Reading a nanobody interface, swap by swap

The starting design is a nanobody that sits against a secreted protein from Janthinobacterium, using all three binding loops (CDRs) and part of its framework.

Target sequence: MKLAALLLSTACLSAQAQAQVQPPIVLDGQYSARTDEMSLQIIGERVCFVPDKAQWSRLPRPAATHAVWFCFSNDGEARRLLRVPARQADNCGWQARARIVIDTYQAYVEQGDGNDMARLASVVKVAQPNAIACE

Starting nanobody: QLQLVESGGGLVQPGGSLRLSCEASGFIFDNYEDYWYRQAPGKQRELVAFIFFYDVALYADSVKGRFTISRDNAKNTVYLQMNSLRPEDTAIYYCAKIIFGDDTSTRYWGKGTPVTVSS

Here is the predicted structure of the unmutated complex.
Amino acid sequence: MKLAALLLSTACLSAQAQAQVQPPIVLDGQYSARTDEMSLQIIGERVCFVPDKAQWSRLPRPAATHAVWFCFSNDGEARRLLRVPARQADNCGWQARARIVIDTYQAYVEQGDGNDMARLASVVKVAQPNAIACE
Amino acid sequence: QLQLVESGGGLVQPGGSLRLSCEASGFIFDNYEDYWYRQAPGKQRELVAFIFFYDVALYADSVKGRFTISRDNAKNTVYLQMNSLRPEDTAIYYCAKIIFGDDTSTRYWGKGTPVTVSS
């Protein structure tokens, strides 16, 4: 009973753990943190990151022919580590270049409208953010 | 300064296709984003598609699989290929571009091109 329950729990945890356990990946690119309603409908509320194109093949996803971008699964911590400015009424978000370290990359491989996710482990450097002009 | 001019709109039957163009004049573009918006009569403007940073194309759910945004940098032109058009795609379509400087950005708008999808 306890061993059979552990095996069932291990099987479920092993599948999720295999999807989450990856070596750290260092990336250069730009983060985006949007606050306007129209952008949020497409990108969502999380901080997201687009790696430089030369580094797209470093990410563990099946299709390398599509543009690579992902959002941070630890959004609150990512905002602190990237020093994303607080929301201001006179702009529609922030973006900046950064060198980051991620782990736990989760490629979206199901049908539908999901996006890839990753955990931000640390920030090597981040540039001064640019305010995103509203319409 | 920077000017954006849309073209390619018109009247089309449901199920038909149109290709919108947005030609930019006045700049060499190194750090920018390109957008297509639409506004139907009596409705708020909505974002349809945009190129996020380099060439990451993103789409509103209502147009995914039917619309494609692309660029031709040699012509300073951004396209919106619209397939399988529906009456609810009827709107004035606007292109926009954000140009990023060192610590700020500027958004530029075209004047719009009308698209009517009707029998």

All structures and binding outcomes here come from computation, not measurement. Numbering is sequential along each chain and follows no antibody scheme.

CDR1 meets target Arg34, while CDR2 covers a largely hydrophobic patch that includes target Ile42, Val50 and Trp69. CDR3 runs along the target's end, from Asn130 to Glu135, and the framework reaches target Met38, Asp113 and Glu135. Each candidate makes swaps in the template, the best nanobody so far, and is compared with it.

What happens with Tyr35Glu and Gly101Ser? Tyr35 in CDR1 hydrogen-bonds to target Arg34, and the backbone of Gly101 in CDR3 bonds to target Asn130.

Prediction: The candidate ranks far worse, and the starting design remains the template. No reliable bound arrangement emerges, so the contacts cannot show which swap is responsible.

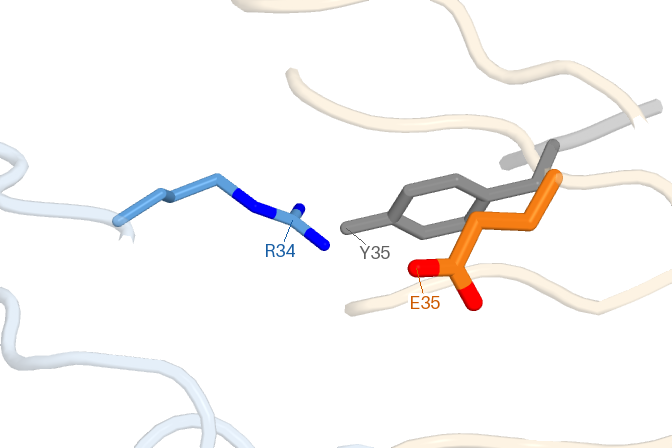
Tyr35Glu is shown beside target Arg34, with the old side chain gray, the new one orange and the target blue. Dashes in these pictures mark polar contacts in a single prediction; some don't hold up in repeat predictions, and the text doesn't count them.

How do Asp55Leu and Ser105Tyr fare? Asp55 in CDR2 forms a salt bridge with target Lys53, and Ser105 in CDR3 hydrogen-bonds to the target backbone at Ala131 and Ala133.

Prediction: This is a large predicted loss, with the nanobody's placement uncertain. A tyrosine ring may not fit where serine's small hydroxyl reaches the backbone, though the salt bridge is also removed.

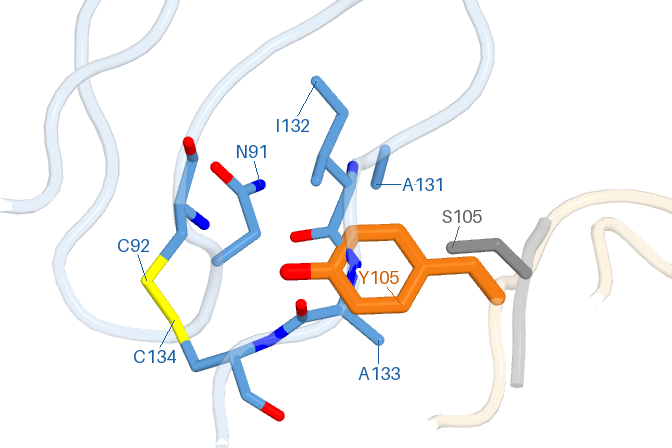
Ser105Tyr is overlaid on the template's pose near target Ala131, Ile132 and Ala133.

What about Asp55Ile with Asp103Gly? The binder's Asp55 pairs with target Lys53, while Asp103 in CDR3 only grazes the target from Gln128 to Ala131.

Prediction: The pair is computed to be strongly favorable, and this candidate becomes the template. Ile55 rests against target Trp56, and the Gly103 backbone hydrogen-bonds to target Asn130 and Ala131. Elsewhere in the binder, Ser105 gains a backbone bond to target Ala131 and Asn31 a hydrogen bond to target Gln95, while Gly101 loses its bond. Glycine's flexibility plausibly lets CDR3 pair with the target strand, but either swap could supply the gain.

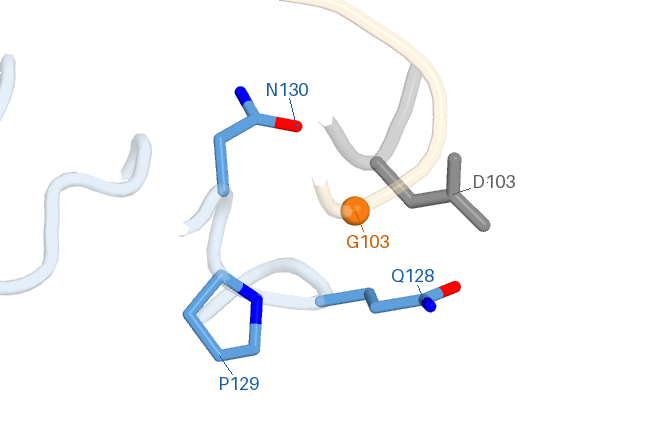
Asp103Gly is shown with target Gln128, Pro129 and Asn130.

What follows from Phe53Thr and Phe100Asn? Phe53 in CDR2 lies against target Gln30, Ser32 and Val50, and Phe100 in CDR3 against target Gln95, Asn130 and Ile132.

Prediction: The candidate is predicted to bind much more weakly and has no dependable pose. Trading two rings for small polar groups probably removes packing from both loops at once.

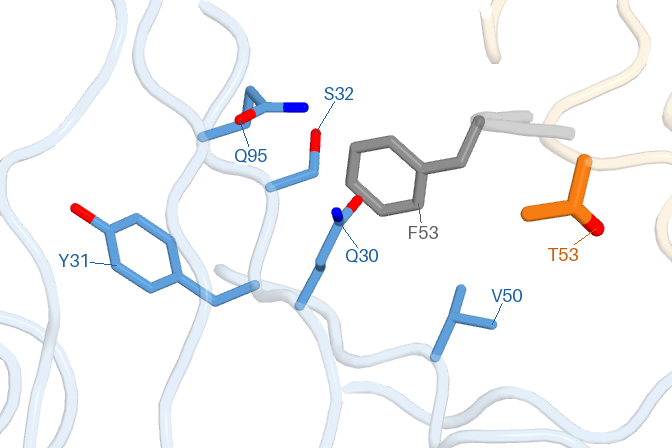
Phe53Thr is overlaid on the template's pose near target Gln30, Ser32 and Val50.

How does Phe53Gly combine with Gly103Asp? The binder's Phe53 covers target Gln30, Ser32 and Val50, and its Gly103 bonds to target Asn130 and Ala131.

Prediction: It ranks far worse, without a convincing complex. Restoring aspartate may disturb the backbone pairing just as CDR2 gives up a ring.

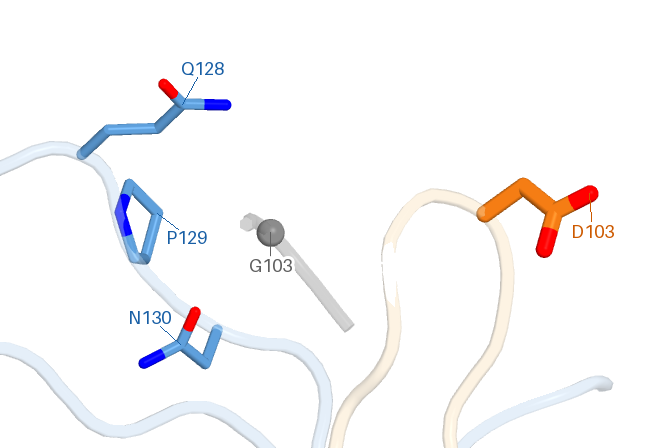
Gly103Asp is overlaid on the template's pose beside target Gln128, Pro129 and Asn130.

What do Gly101Gln and Arg107Asn do to CDR3? Gly101 now only brushes target Asn130. Arg107 hydrogen-bonds to the target backbone at Ala133 and Cys134 and lies along Cys134 and Glu135.

Prediction: These swaps are computed to be very unfavorable, and the binding geometry is unresolved. Asparagine lacks arginine's reach and positive charge, both of which seem suited to the target's acidic end.

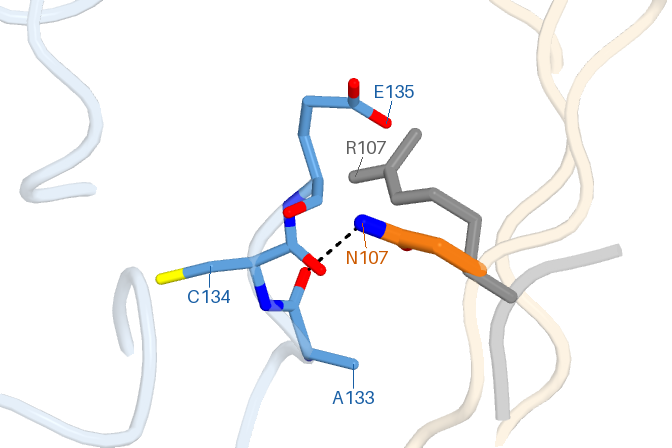
Arg107Asn is shown with target Ala133, Cys134 and Glu135.

What if the swaps are Phe100Ile and Arg107Leu? The binder's Phe100 contacts target Gln95, Asn130 and Ile132, and its Arg107 holds the target from Ala133 to Glu135.

Prediction: A large predicted loss follows, with no trustworthy placement. Leucine cannot make arginine's side-chain hydrogen bonds, and branched isoleucine may substitute poorly for a flat ring.

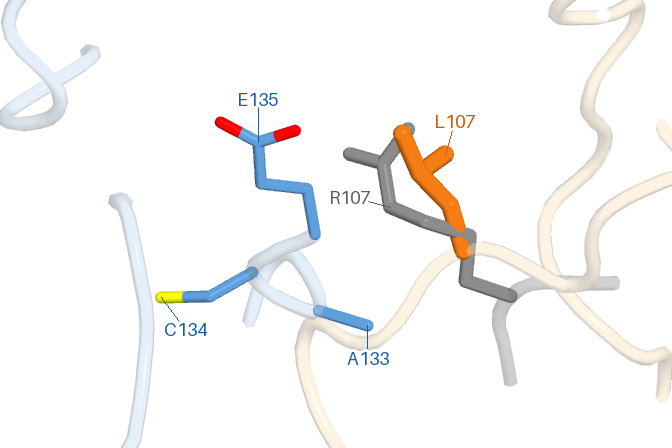
Arg107Leu is overlaid on the template's pose near target Ala133, Cys134 and Glu135.

Where does Phe53Leu with Gly103Phe rank? The binder's Phe53 touches target Gln30, Ser32 and Val50, while its Gly103 makes backbone bonds to target Asn130 and Ala131.

Prediction: It ranks far worse and settles into no clear pose. Leucine keeps position 53 hydrophobic, so crowding at 103 is a reasonable suspicion, though an unproven one.

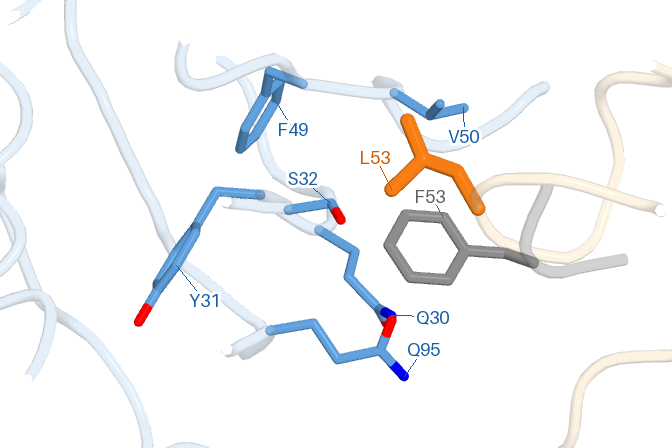
Phe53Leu is shown with target Gln30, Ser32, Val50 and Gln95.

How do the polar swaps Phe100His and Arg107Ser compare? The binder's Phe100 leans on target Gln95, Asn130 and Ile132, and its Arg107 bonds to target Ala133 and Cys134.

Prediction: Binding is predicted to be much weaker, and the complex is uncertain. Histidine keeps a ring but is less hydrophobic, and serine is probably too short to replace arginine.

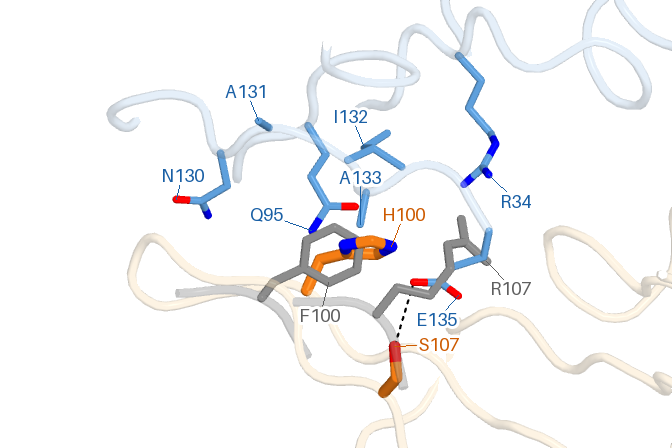
Phe100His and Arg107Ser are shown with target Gln95, Asn130, Ile132, Ala133 and Glu135.

What comes of Val56Leu and Ser105Trp? Val56 in CDR2 nestles among target Val50, Ala67 and Trp69, and the binder's Ser105 bonds to target Ala131 and Ala133.

Prediction: The combination is computed to be highly unfavorable, with no secure pose. Both side chains grow, and tryptophan in particular may push CDR3 away from the target backbone.

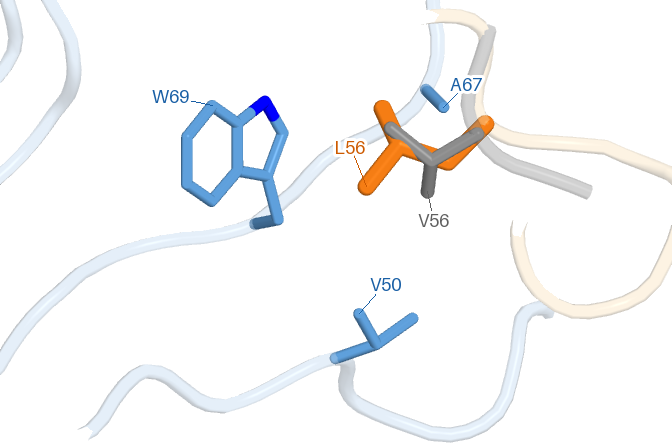
Val56Leu is overlaid on the template's pose among target Val50, Ala67 and Trp69.

What is the effect of Phe53Gly with Thr104Ser? The binder's Phe53 sits on target Gln30, Ser32 and Val50, whereas Thr104 in CDR3 skims target Asn130 and Ala131.

Prediction: The candidate ranks far worse and cannot be placed reliably. Lost ring packing could matter in this setting, as could a change in the shape of CDR3.

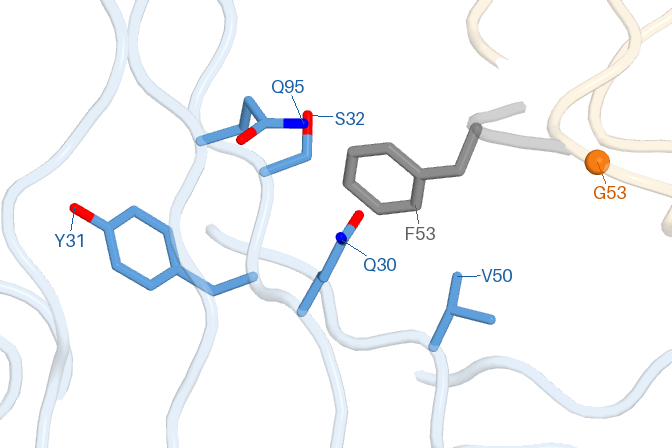
Phe53Gly is overlaid on the template's pose near target Gln30, Ser32 and Val50.

How does CDR3 respond to Gly101Ala and Ser105Arg? Gly101 lightly touches target Asn130, and Ser105 bonds to the target backbone at Ala131 and Ala133.

Prediction: The predicted loss is large, leaving no credible pose. Like tyrosine and tryptophan, arginine may be too big for position 105, although alanine could also restrict the loop.

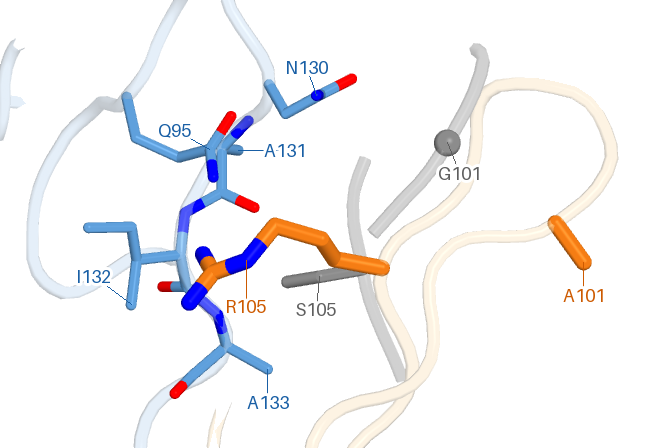
Ser105Arg and Gly101Ala are overlaid on the template's pose near target Gln95 and Asn130 through Ala133.

And Phe53Gly together with Gly101Ser? The binder's Phe53 meets target Gln30, Ser32 and Val50, and its Gly101 makes only glancing contact with target Asn130.

Prediction: This candidate is expected to bind far more weakly, and its position is unclear. Serine may hinder a bend that glycine allows in CDR3, but that cannot be separated from losing the ring.

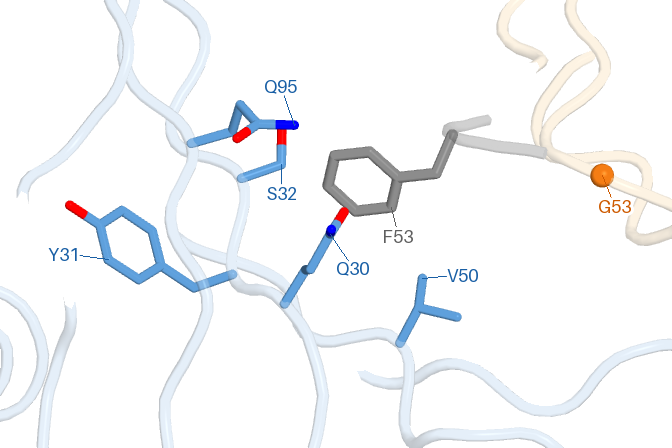
Phe53Gly is overlaid on the template's pose beside target Gln30, Tyr31, Ser32, Val50 and Gln95.

What happens when Gly103Asp and Thr104Gly move the glycine along by one? The binder's Gly103 bonds to target Asn130 and Ala131, which its Thr104 only brushes.

Prediction: The candidate ranks worse. Asp103 has no lasting target contact, and Gly104 remains peripheral. The binder also loses the Asn31 bond to target Gln95 and the Phe100 packing against target Asn130. A neighboring glycine apparently cannot stand in for one at 103.

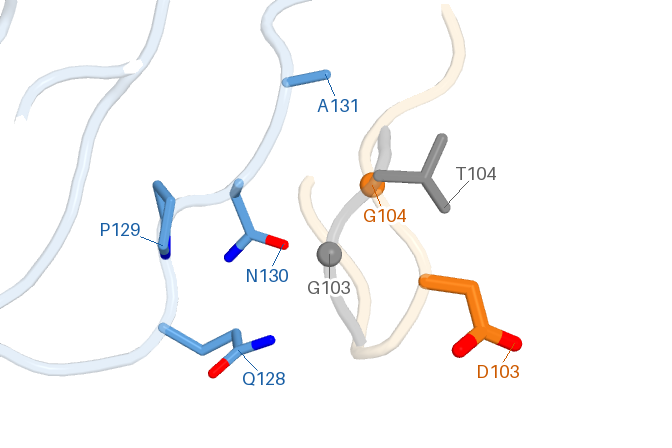
Gly103Asp and Thr104Gly are shown with target Gln128 through Ala131.

How does Tyr35Glu fare alongside Ile98Leu? The binder's Tyr35 hydrogen-bonds to target Arg34, and Ile98 in CDR3 just reaches target Ile132 and Ala133.

Prediction: This is a predicted gain, and both swaps join the template. Glu35 makes no stable target contact, despite a charge complementary to target Arg34, and Leu98 touches as lightly as isoleucine does. The binder's Phe50 shifts from target Ile42 and Ile43 to Arg34 and Met38, its Tyr37 gains target Glu135, and its Leu47 leaves target Ile42. That resettling may be the benefit, since the swapped residues' own contacts do not explain it. Glutamate is thus tolerated here, which casts suspicion on Gly101Ser in the first candidate.

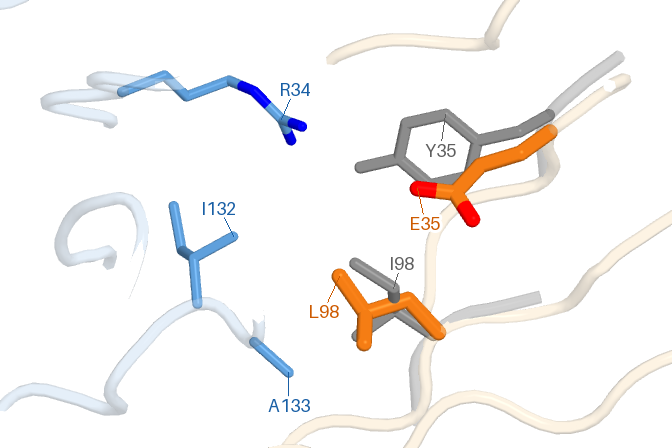
Ile98Leu and Tyr35Glu are shown with target Arg34, Ile132 and Ala133.

What do Leu98Met and Gly101His bring? In CDR3, Leu98 has faint contact with target Ile132 and Ala133, as Gly101 does with target Asn130.

Prediction: The result is computed to be strongly unfavorable. Met98 packs more fully against target Ile132 and Ala133, and His101 still only grazes target Asn130, so contacts do not account for the loss. The loop may depend on glycine at 101 for its shape.

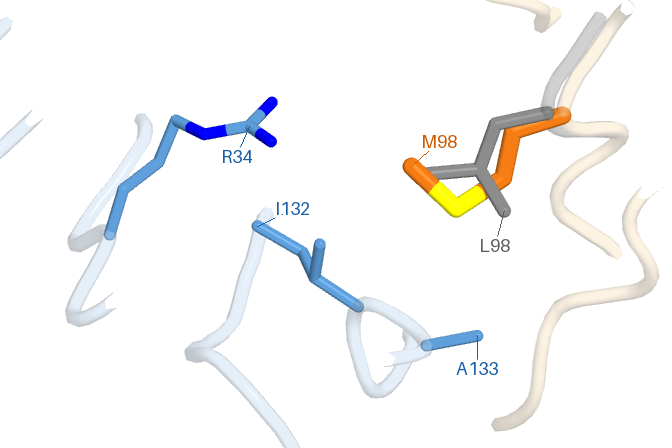
Leu98Met is shown with target Arg34, Ile132 and Ala133.

What about two tyrosines, Phe50Tyr and Leu98Tyr? Phe50 in CDR2 rests on target Arg34 and Met38, and the binder's Leu98 skims target Ile132 and Ala133.

Prediction: The candidate ranks far worse, with no well-defined complex. Burying a hydroxyl at 50 or fitting a ring at 98 could each be costly.

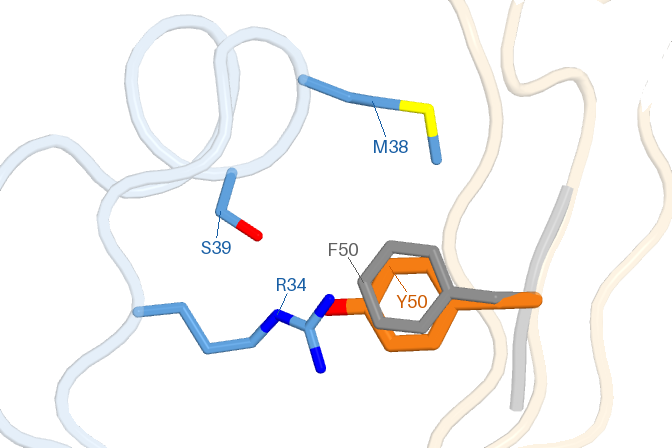
Phe50Tyr is overlaid on the template's pose near target Arg34, Met38 and Ser39.

How does Phe53Gly pair with Ile55Glu? The binder's Phe53 now contacts target Gln30 through Ser32 and Cys48 through Val50, and its Ile55 lies against target Trp56 and Ala67.

Prediction: The candidate is predicted to bind more tightly and becomes the template. Gly53 scarcely reaches target Gln30 and Val50, but Glu55 packs against target Lys53 and Trp56 and forms a salt bridge with the lysine. The binder's Phe52 and Val56 gain target Val50 and its Leu58 gains target Trp69, while Phe52 leaves target Ser32, Arg34 and Ile43. Glutamate seems to combine aspartate's charge with some of isoleucine's packing. Earlier candidates with Phe53Gly rank far worse, so its effect probably depends on the accompanying swap or the template.

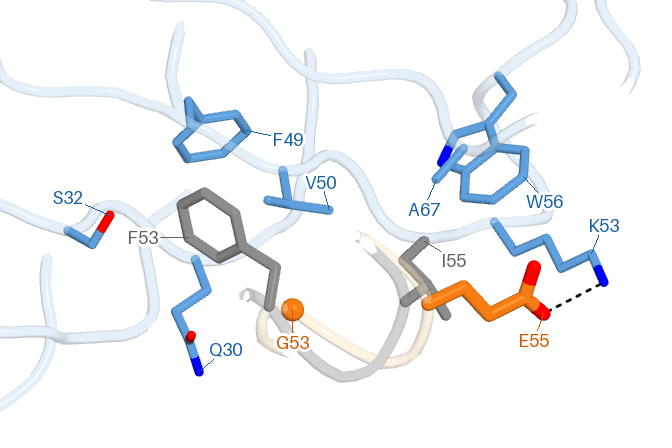
Phe53Gly and Ile55Glu are shown with target Gln30, Val50, Lys53 and Trp56.

This candidate is the best overall and ranks far better than the start, with a confidently modelled interface. Relative to the start, it carries Tyr35Glu, Phe53Gly, Asp55Glu, Ile98Leu and Asp103Gly.

Final nanobody: QLQLVESGGGLVQPGGSLRLSCEASGFIFDNYEDEWYRQAPGKQRELVAFIFGYEVALYADSVKGRFTISRDNAKNTVYLQMNSLRPEDTAIYYCAKLIFGDGTSTRYWGKGTPVTVSS

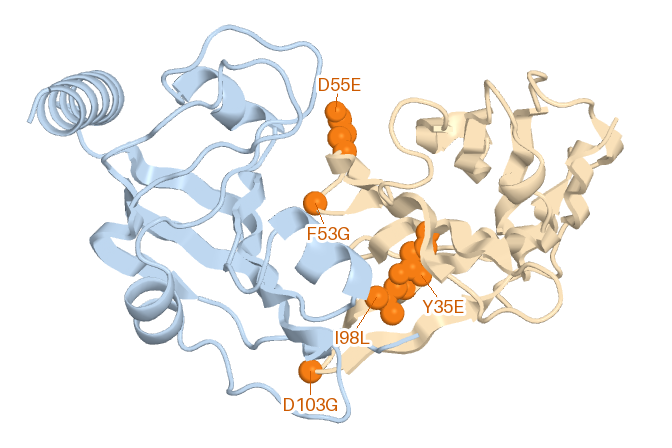
The whole final complex is shown with the target pale blue, the binder pale orange and the side chains that differ from the start as orange spheres.

The predictions favor a CDR3 that lies closely along the target's end, with glycine at 103 for backbone bonds, a small serine at 105, phenylalanine at 100 against target Ile132, and arginine at 107 reaching toward target Glu135. Glycine at 101 appears useful despite its minimal contact.

In CDR2, they favor hydrophobic side chains at 50, 52, 56 and 58, covering target Met38, Ile42, Val50 and Trp69, and a glutamate at 55 that engages target Lys53 and Trp56. In that setting, position 53 can be glycine. Around these loops, the binder's Glu33 and Lys64 form salt bridges with target Arg34 and Asp113, its Asn31 bonds to target Gln30 and Gln95, and its Tyr37 and Trp109 pack against target Glu135.

The predictions argue against bulk at binder position 105, any side chain at 101 or 103, and replacing Phe100 or Arg107. Because the swaps always come in pairs, these preferences are inferred from recurring patterns, and no single swap's contribution is established.